Side-chain recognition between an antibody Fv and prefoldin subunit alpha

The target was prefoldin subunit alpha from Syntrophoarchaeum, part of a chaperone that holds unfolded proteins. The site addressed by the binder, an antibody Fv, lay along its helices, where nonpolar side chains were interspersed with polar and acidic ones.

Target sequence: MGGNIDREKIQGMIARLRQLQVQTESYTHQIAAVQASLTDHEKAIQTLSAVEKMDEGGELLVSVGAGAAIYATLARRDKVIIGLGGGVSAEKNLKEAVEILTKRQEELSESHKRLTEMLANVEAEAQKIEREMQAISAQIEQQRQG

Starting Fv: VH: QVQLQESGPGLVKPSETLSLTCTVSGFPARSMEIHWVRQAPGKGLEWLGVINPEEETDYNTPFTSRLTISVDTSKNQFSLKLSSVTAADTAVYYCARYTLLKFSHWGQGTLVTVSS VL: EIVLTQSPDFQSVTPKEKVTITCRASQSVDNYFHWYQQKPDQSPKLLIKHVSILESGIPSRFSGSGSGTDFTLTINSLEAEDAATYYCQQYDEYPFTFGQGTKLEIK

Predicted starting complex, target first:
């Protein structure tokens, strides 16, 4: 009777640990997506800041895919195209574009922080279950020796 | 508190079998995923293989013919056997518990020297 | 197997300075990437998990960034206790692999 209850309790804890493993994989995947977008925004802001310093007519390379690029000249640096979501784009000046991208970067950073907190909660629950399993294992060993 | 402690002979002759144990306290070995990692003196870390709670194993390619990782749940111990050793197998050997996509616990390591 | 190449191999650094260590993977490992710290005669210690997340108890002066093939460990204000060897690790696929290590010493 006691041995079956201890086995059933341990099996339930193992099942919960597997669920926590799945949650960990989900959160790390979501964090990866946010991190990739943060990297993209950092690069975009860096590029637009460099464009602001260029003279019109400056030479640059434009990637066309598959590792190929063409030479081009900067025709305008007063306006850029910024995606707004939902397939919509807007023309903005460089300062406005940097402000929009910086705001998005701040929002992405907050999402990264929240997801990291959720992952920390999963890890804390796993540690709690492990401590409970340690206590049960110690009780079983003490009973066997008594 | 989960603890892992490696133990082994310290010295092994070339062509013989290196045998190590990883003794687990504070948690049942049958519920652990354990990886073995080694580090040659002055060198980096090399992953050797894994055993999971289903007792399924996976070995790093150079070791598939020489390496056996196993568990003895009655002793709460993991074992590593590496046959046909050479001087290139001289290293500190670690067992490490893998949980939630990371190595949560490492043993202290045990040095094995392969020498005549 | 996925090869991880760290840079630099060795760096001697003045306390309070910023340190940057890079790790490049031979193929994408997405975010399945850790940083470890190892001091002499000790086992490796997990420092930064999943690219950018500090392990519990790790000081906030450590940070990680990157994705795919290029990863960076940063120590914003080096402390004397940070003298150690640092390893990157991928866990995207077996065999798990580690970088060759970066040794940091204090001037």
């Amino acid at each position: 009777m006691g041995g079956n209850i201890d086995r059933e309790k341990i099996q339930g804890m193992i099942a919960r640990l597997r669920q926590l493993q799945v949650q960990t994989e989900s959160y790390t995947h979501q964090i990866a997506a946010v991190q990739a977008s943060l990297t993209d925004h950092e690069k975009a802001i860096q590029t637009l800041s460099a464009v602001e310093k260029m003279d019109e007519g400056g030479e640059l390379l434009v990637s066309v895919g598959a590792g190929a690029a063409i030479y081009a000249t900067l025709a305008r640096r007063d306006k850029v195209i910024i995606g707004l979501g939902g397939g919509v784009s807007a023309e903005k000046n460089l300062k406005e574009a940097v402000e929009i991208l910086t705001k998005r970067q701040e929002e992405l950073s907050e999402s990264h922080k929240r997801l990291t907190e959720m992952l920390a909660n999963v890890e804390a629950e796993a540690q709690k279950i492990e401590r409970e399993m340690q206590a049960i294992s110690a009780q079983i060993e003490q009973q066997r020796q008594g | 508190q989960v603890q892992l402690q490696e133990s082994g002979p310290g010295l092994v002759k070339p062509s013989e079998t290196l045998s190590l144990t990883c003794t687990v306290s504070g948690f049942p070995a049958r519920s652990m995923e354990i990886h073995w990692v080694r580090q040659a003196p002055g060198k980096g870390l090399e992953w050797l293989g894994v055993i999971n709670p289903e007792e399924e194993t996976d070995y790093n390619t150079p070791f598939t013919s020489r390496l056996t990782i196993s568990v003895d749940t009655s002793k709460n111990q993991f074992s590593l056997k590496l046959s046909s050793v050479t001087a290139a197998d001289t290293a500190v050997y670690y067992c490490a518990r893998y949980t939630l996509l990371k190595f949560s616990h490492w043993g202290q390591g045990t040095l094995v020297t392969v020498s005549s | 197997e996925i090869v991880l190449t760290q840079s630099p191999d060795f760096q001697s650094v003045t306390p309070k300075e910023k340190v940057t260590i890079t790790c490049r993977a031979s193929q994408s490992v997405d975010n399945y990437f850790h940083w470890y710290q190892q001091k002499p005669d000790q086992s490796p210690k997990l420092l930064i998990k999943h690219v950018s997340i500090l392990e519990s108890g790790i000081p906030s002066r450590f940070s990680g960034s990157g994705s795919g093939t290029d990863f960076t460990l940063t120590i914003n204000s080096l402390e004397a206790e940070d003298a150690a060897t640092y390893y990157c690790q991928q866990y995207d696929e077996y065999p798990f692999t580690f970088g060759q290590g970066t040794k940091l010493e204090i001037k």

All structures and effects on binding described here were predicted by computer, and none was measured. Residues are numbered sequentially along each chain, not by an antibody convention, and heavy-chain and light-chain always refer to the binder.

In the starting design, heavy-chain F27 lay against target E130 and M133, while L100 and L101 of CDR-H3 covered target L20, Q21, T24, E25, E123 and A126. The light-chain loops met the stretch from target T28 to A32 and reached target H112. Each later design was made from the best design so far and compared with it.

Heavy-chain R97→H + L100→Q was predicted to destabilize the complex severely. In CDR-H3, R97 had formed a salt bridge with target E130, and L100 had nestled among target L20, Q21, E123 and A126, with a backbone hydrogen bond to Q21. The variant could not be placed reliably on the target, so its contacts were unknown. Histidine is shorter than arginine and mostly uncharged, and glutamine is costlier to bury than leucine, so either mutation could have done the damage. Neither was kept.

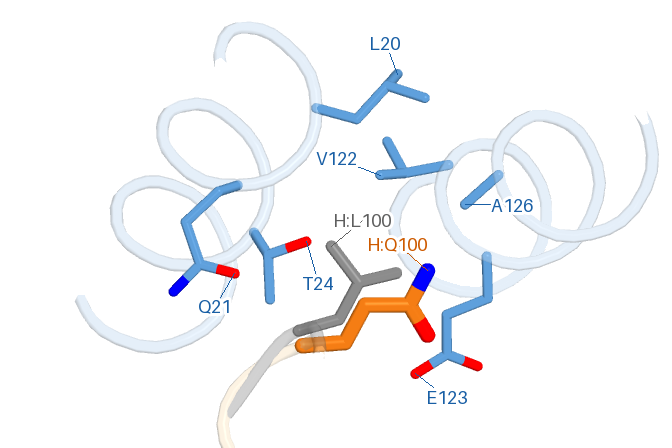
Heavy-chain L100→Q, laid onto the earlier design's pose, with the old side chain in gray, the new one in orange and target L20, Q21, T24, V122, E123 and A126 in blue. Only one of the repeated predictions is pictured each time, with dashes for its possible hydrogen bonds; the text follows the consensus of the predictions, so the two can differ.

With light-chain K49→N, predicted affinity was far lower. This framework lysine had paired with target E123, and no dependable binding geometry emerged for the asparagine variant. Light-chain E55 also lay near E123, so the lysine may have both supplied a salt bridge and eased the repulsion between two carboxylates. A short, neutral amide could do neither, and K49 stayed.

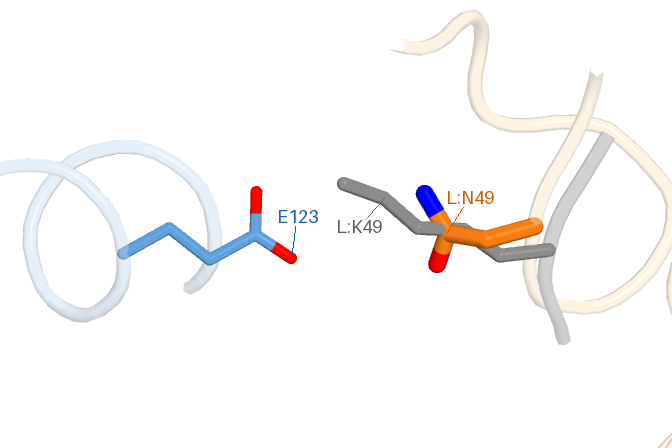
Light-chain K49→N beside target E123.

Light-chain S52→L, in CDR-L2, was predicted to diminish binding. The serine had made a hydrogen bond to target H112, whereas the leucine found no lasting partner. The larger nonpolar side chain apparently offered nothing to repay the lost bond, and the starting design remained the best so far.

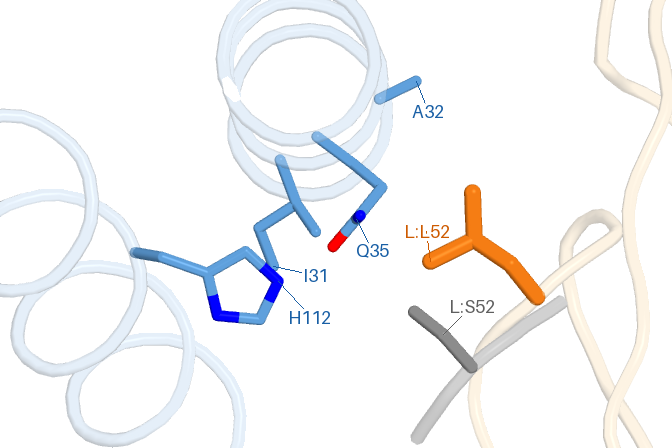
Light-chain S52→L with target I31, A32, Q35 and H112.

Light-chain I53→V, one position along, was predicted to stabilize the complex. Both side chains rested against target I31, so the local contact did not explain the gain. Elsewhere, heavy-chain P28 came against target M133, heavy-chain K102 formed a salt bridge with target E123, and light-chain Y32 gained a hydrogen bond to target H29. Trimming one carbon may have let the Fv settle differently on the helices. V53 was carried forward.

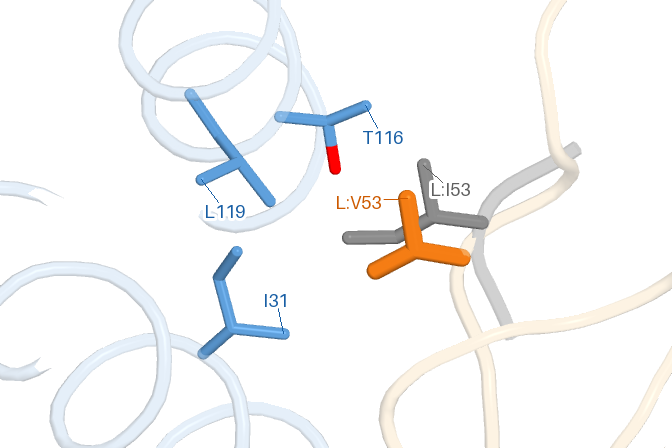
Light-chain I53→V with target I31, T116 and L119.

The design bearing light-chain H50→Q had a much lower predicted affinity. This CDR-L2 histidine had leaned on target T28. The glutamine kept that contact, reached target I31 and added a hydrogen bond to the backbone of T28, so the contacts alone did not account for the loss. Possibly the flat, rigid ring fitted better than a flexible amide, whose new hydrogen bond would have come at the price of bonds to water. H50 was retained.

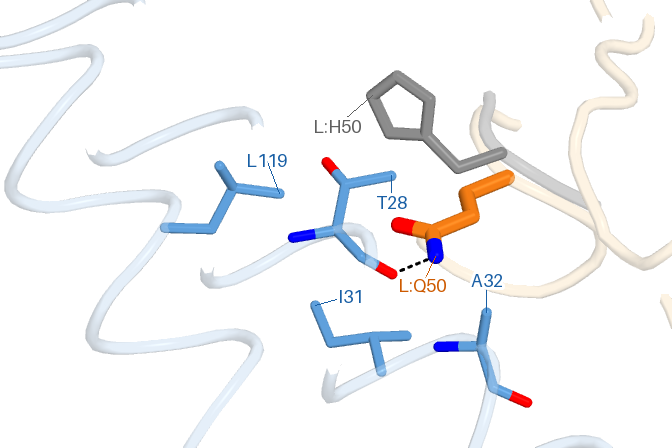
Light-chain H50→Q with target T28, I31, A32 and L119.

In CDR-H1, heavy-chain S31→F was predicted to boost binding. The serine had only grazed target I14, but the phenylalanine spread across target I10, I14 and M133, while heavy-chain P28 lost its contact with M133. The isoleucines and methionine formed a hydrophobic patch, and covering it with an aromatic ring probably removed nonpolar surface from water on both partners. This design, with heavy-chain F31 and light-chain V53, became the best so far.

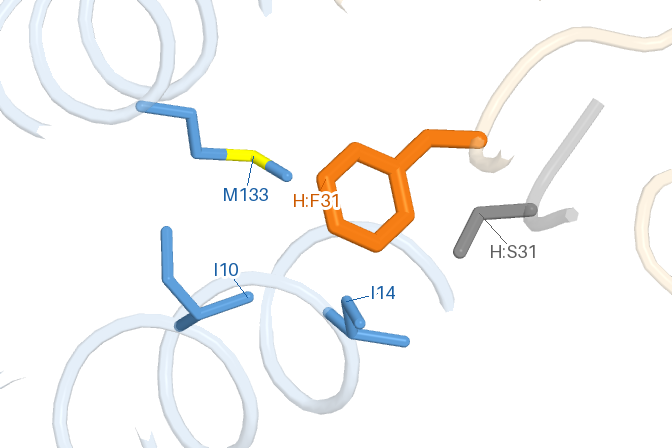
Heavy-chain S31→F with target I10, I14 and M133.

Heavy-chain E54→R + light-chain Y32→E left predicted affinity about the same. Heavy-chain E54, in CDR-H2, had merely brushed target R18, while light-chain Y32, in CDR-L1, had made hydrogen bonds to target E25 and H29 and lain against the latter. Neither replacement held a consistent contact. The tyrosine's bonds may have been worth little more than bonds to water, although opposing effects of the two mutations could not be excluded. The pair was not adopted.

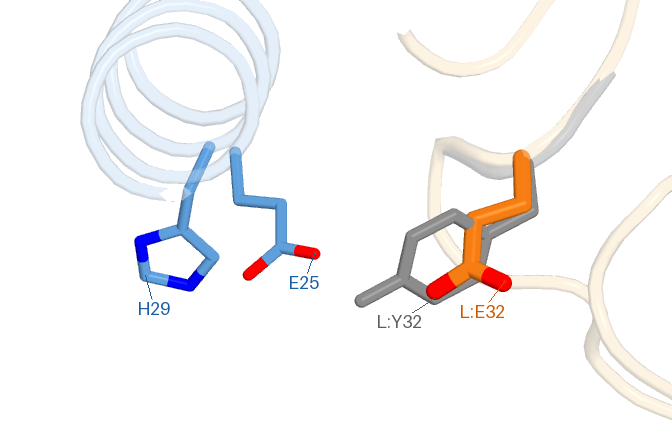
Light-chain Y32→E with target E25 and H29.

Light-chain S52→T made no appreciable difference to predicted binding. In the best design so far, the serine touched target Q35 as well as hydrogen-bonding to target H112, and threonine did both. The position evidently had room for an extra methyl group when the hydroxyl was preserved. Serine remained in place.

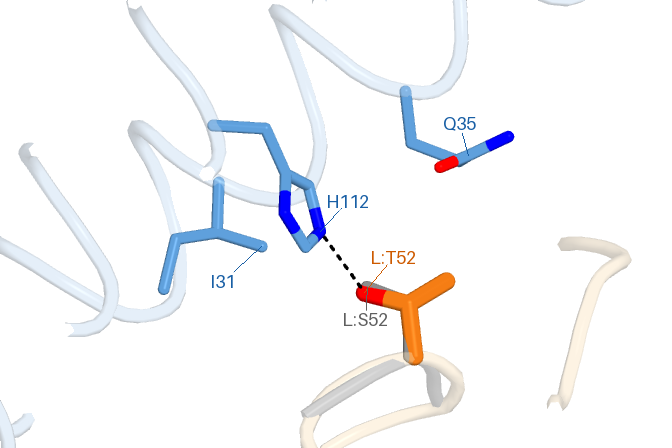
Light-chain S52→T with target I31, Q35 and H112.

Light-chain S52→V was predicted to destabilize the complex. Valine still touched target Q35 but could not hydrogen-bond to target H112. Valine and threonine are nearly the same shape, with a methyl in one where the other has a hydroxyl, so the comparison pointed to the hydroxyl as the useful feature. The leucine result agreed, and S52 was again retained.

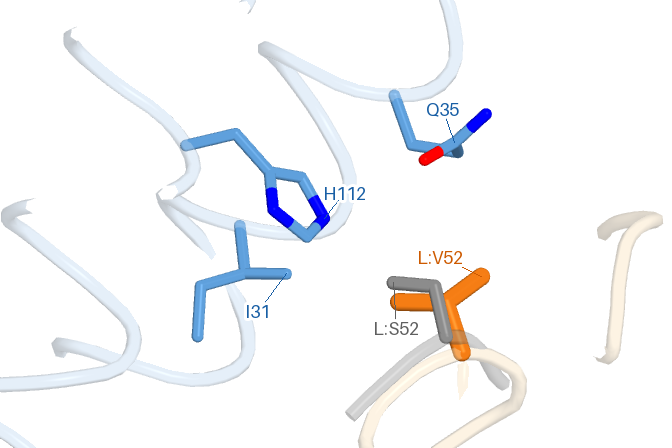
Light-chain S52→V with target I31, Q35 and H112.

Heavy-chain L101→Y + light-chain S52→R was predicted to diminish binding sharply. The tyrosine kept the leucine's contacts with target T24 and E25, reached target Q21 and hydrogen-bonded to E25, and heavy-chain L100 gained contacts with target L20 and A126. The arginine lay along target I31 and Q35 without the bond to H112. Meanwhile, light-chain N31 lost its hydrogen bond to the backbone of target T28, and light-chain V53 parted from target I31. Two bulkier side chains may have shifted the Fv and compounded the loss of the serine hydroxyl, but their shares could not be separated. Both were set aside.

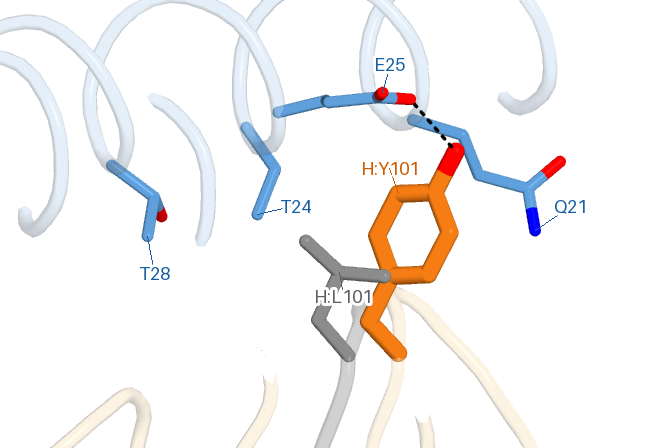
Heavy-chain L101→Y with target Q21, T24, E25 and T28.

After heavy-chain K102→N, in CDR-H3, predicted affinity was essentially unchanged. The salt bridge to target E123 disappeared and the asparagine made no persistent contact, while light-chain V53 picked up target L119. The same substitution at light-chain K49 had been very costly, suggesting that two lysines sharing one carboxylate need not matter equally. The best design so far kept K102.

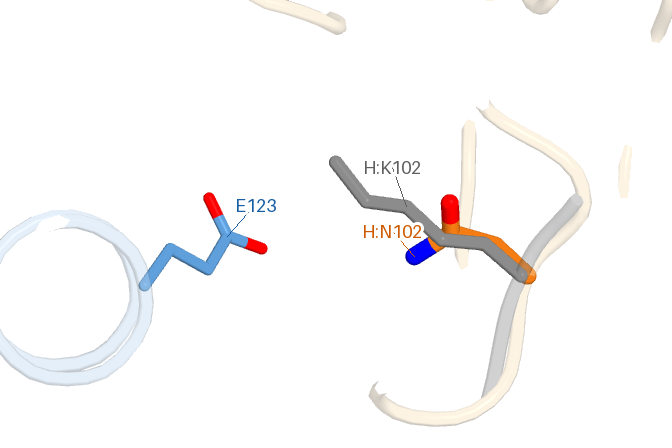
Heavy-chain K102→N beside target E123.

Heavy-chain R97→Y was predicted to leave the complex about as stable as before. A hydrogen bond from the tyrosine replaced the salt bridge to target E130, so a long hydrogen-bond donor seemed sufficient there, even without a charge. This cast some suspicion on L100→Q in the earlier heavy-chain pair, although histidine might simply have been too short to reach E130. R97 was kept.

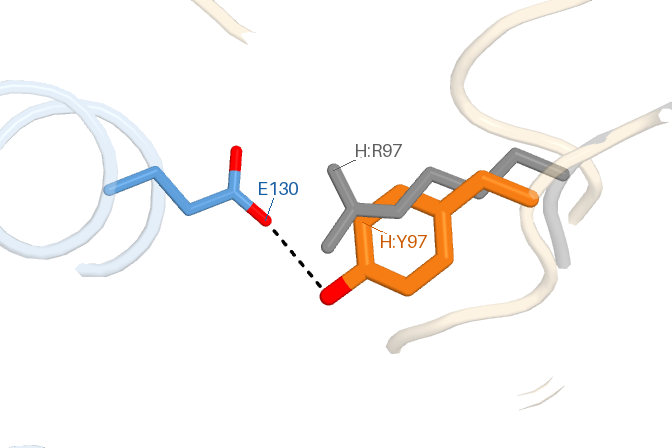
Heavy-chain R97→Y beside target E130.

For heavy-chain F31→P + E54→M, predicted affinity was lower. Proline gave up the phenylalanine's hold on target I10, I14 and M133, and methionine found no regular partner where the glutamate had skimmed target R18. Since position 54 had hardly engaged the target, uncovering the hydrophobic patch was the likelier cause, though neither mutation was tested alone. Neither was carried forward.

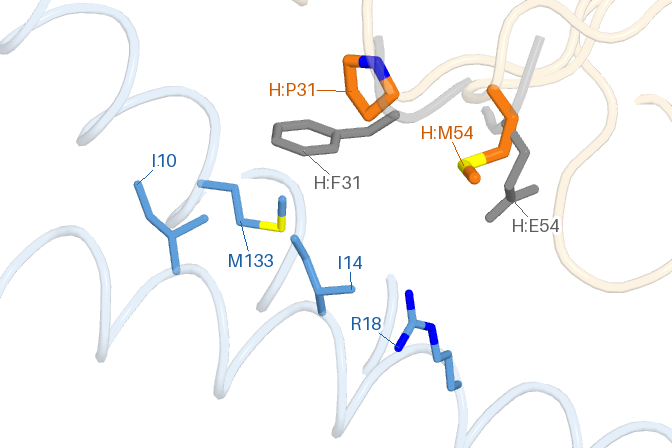
Heavy-chain F31→P + E54→M with target I10, I14, R18 and M133.

Light-chain N31→P + Y91→H was predicted to boost binding. In CDR-L1, the asparagine had touched target A32 and hydrogen-bonded to the backbone of target T28. Proline exchanged that bond for a broader fit against target T28, H29 and A32. Heavy-chain L101 also reached target T28, and light-chain framework S67 met target A36. Neither tyrosine nor histidine at position 91, in CDR-L3, engaged the target consistently. Proline may have stiffened its loop and matched the helix surface, but an indirect contribution from H91 was also possible. Both mutations were kept.

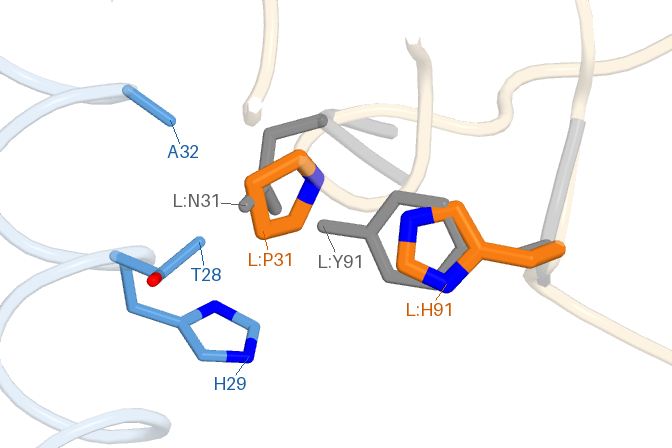
Light-chain N31→P + Y91→H with target T28, H29 and A32.

The best design overall combined heavy-chain S31→F with light-chain N31→P + I53→V + Y91→H. Its predicted affinity was far higher than that of the starting Fv, and its interface was modelled with confidence.

Its sequence: VH: QVQLQESGPGLVKPSETLSLTCTVSGFPARFMEIHWVRQAPGKGLEWLGVINPEEETDYNTPFTSRLTISVDTSKNQFSLKLSSVTAADTAVYYCARYTLLKFSHWGQGTLVTVSS VL: EIVLTQSPDFQSVTPKEKVTITCRASQSVDPYFHWYQQKPDQSPKLLIKHVSVLESGIPSRFSGSGSGTDFTLTINSLEAEDAATYYCQQHDEYPFTFGQGTKLEIK

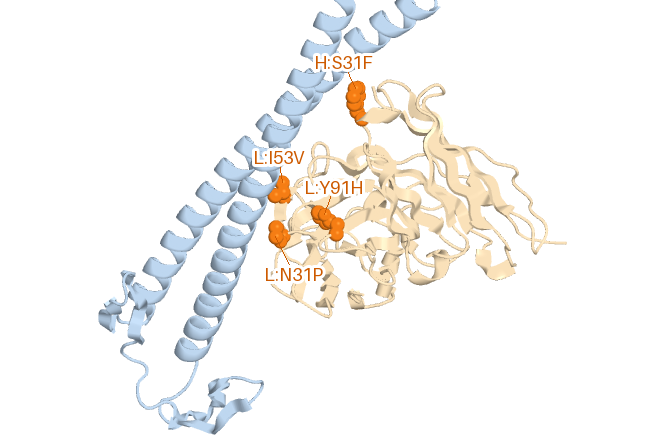
The whole complex, with the target in pale blue, the Fv in pale orange and the side chains that differ from the start as orange spheres.

Against this target, the predictions favored a large hydrophobic side chain, phenylalanine, at heavy-chain 31 to cover target I10, I14 and M133. On the light chain they favored lysine at 49 opposite target E123, histidine at 50 against target T28, serine or threonine at 52 to bond with target H112, and valine over isoleucine at 53 beside target I31. Light-chain P31 and H91 were favored as a pair. Heavy-chain L100 and L101 supplied nonpolar contact at the center of the site and were best left alone, although each was changed only alongside another mutation. There was more latitude at heavy-chain 97, where arginine or tyrosine served target E130, and at heavy-chain 102, whose charge appeared dispensable. The predictions argued against exposing the hydrophobic patch, removing the charge at light-chain 49 or the hydroxyl at light-chain 52, exchanging the light-chain H50 ring for an amide, and enlarging heavy-chain 101 and light-chain 52 together.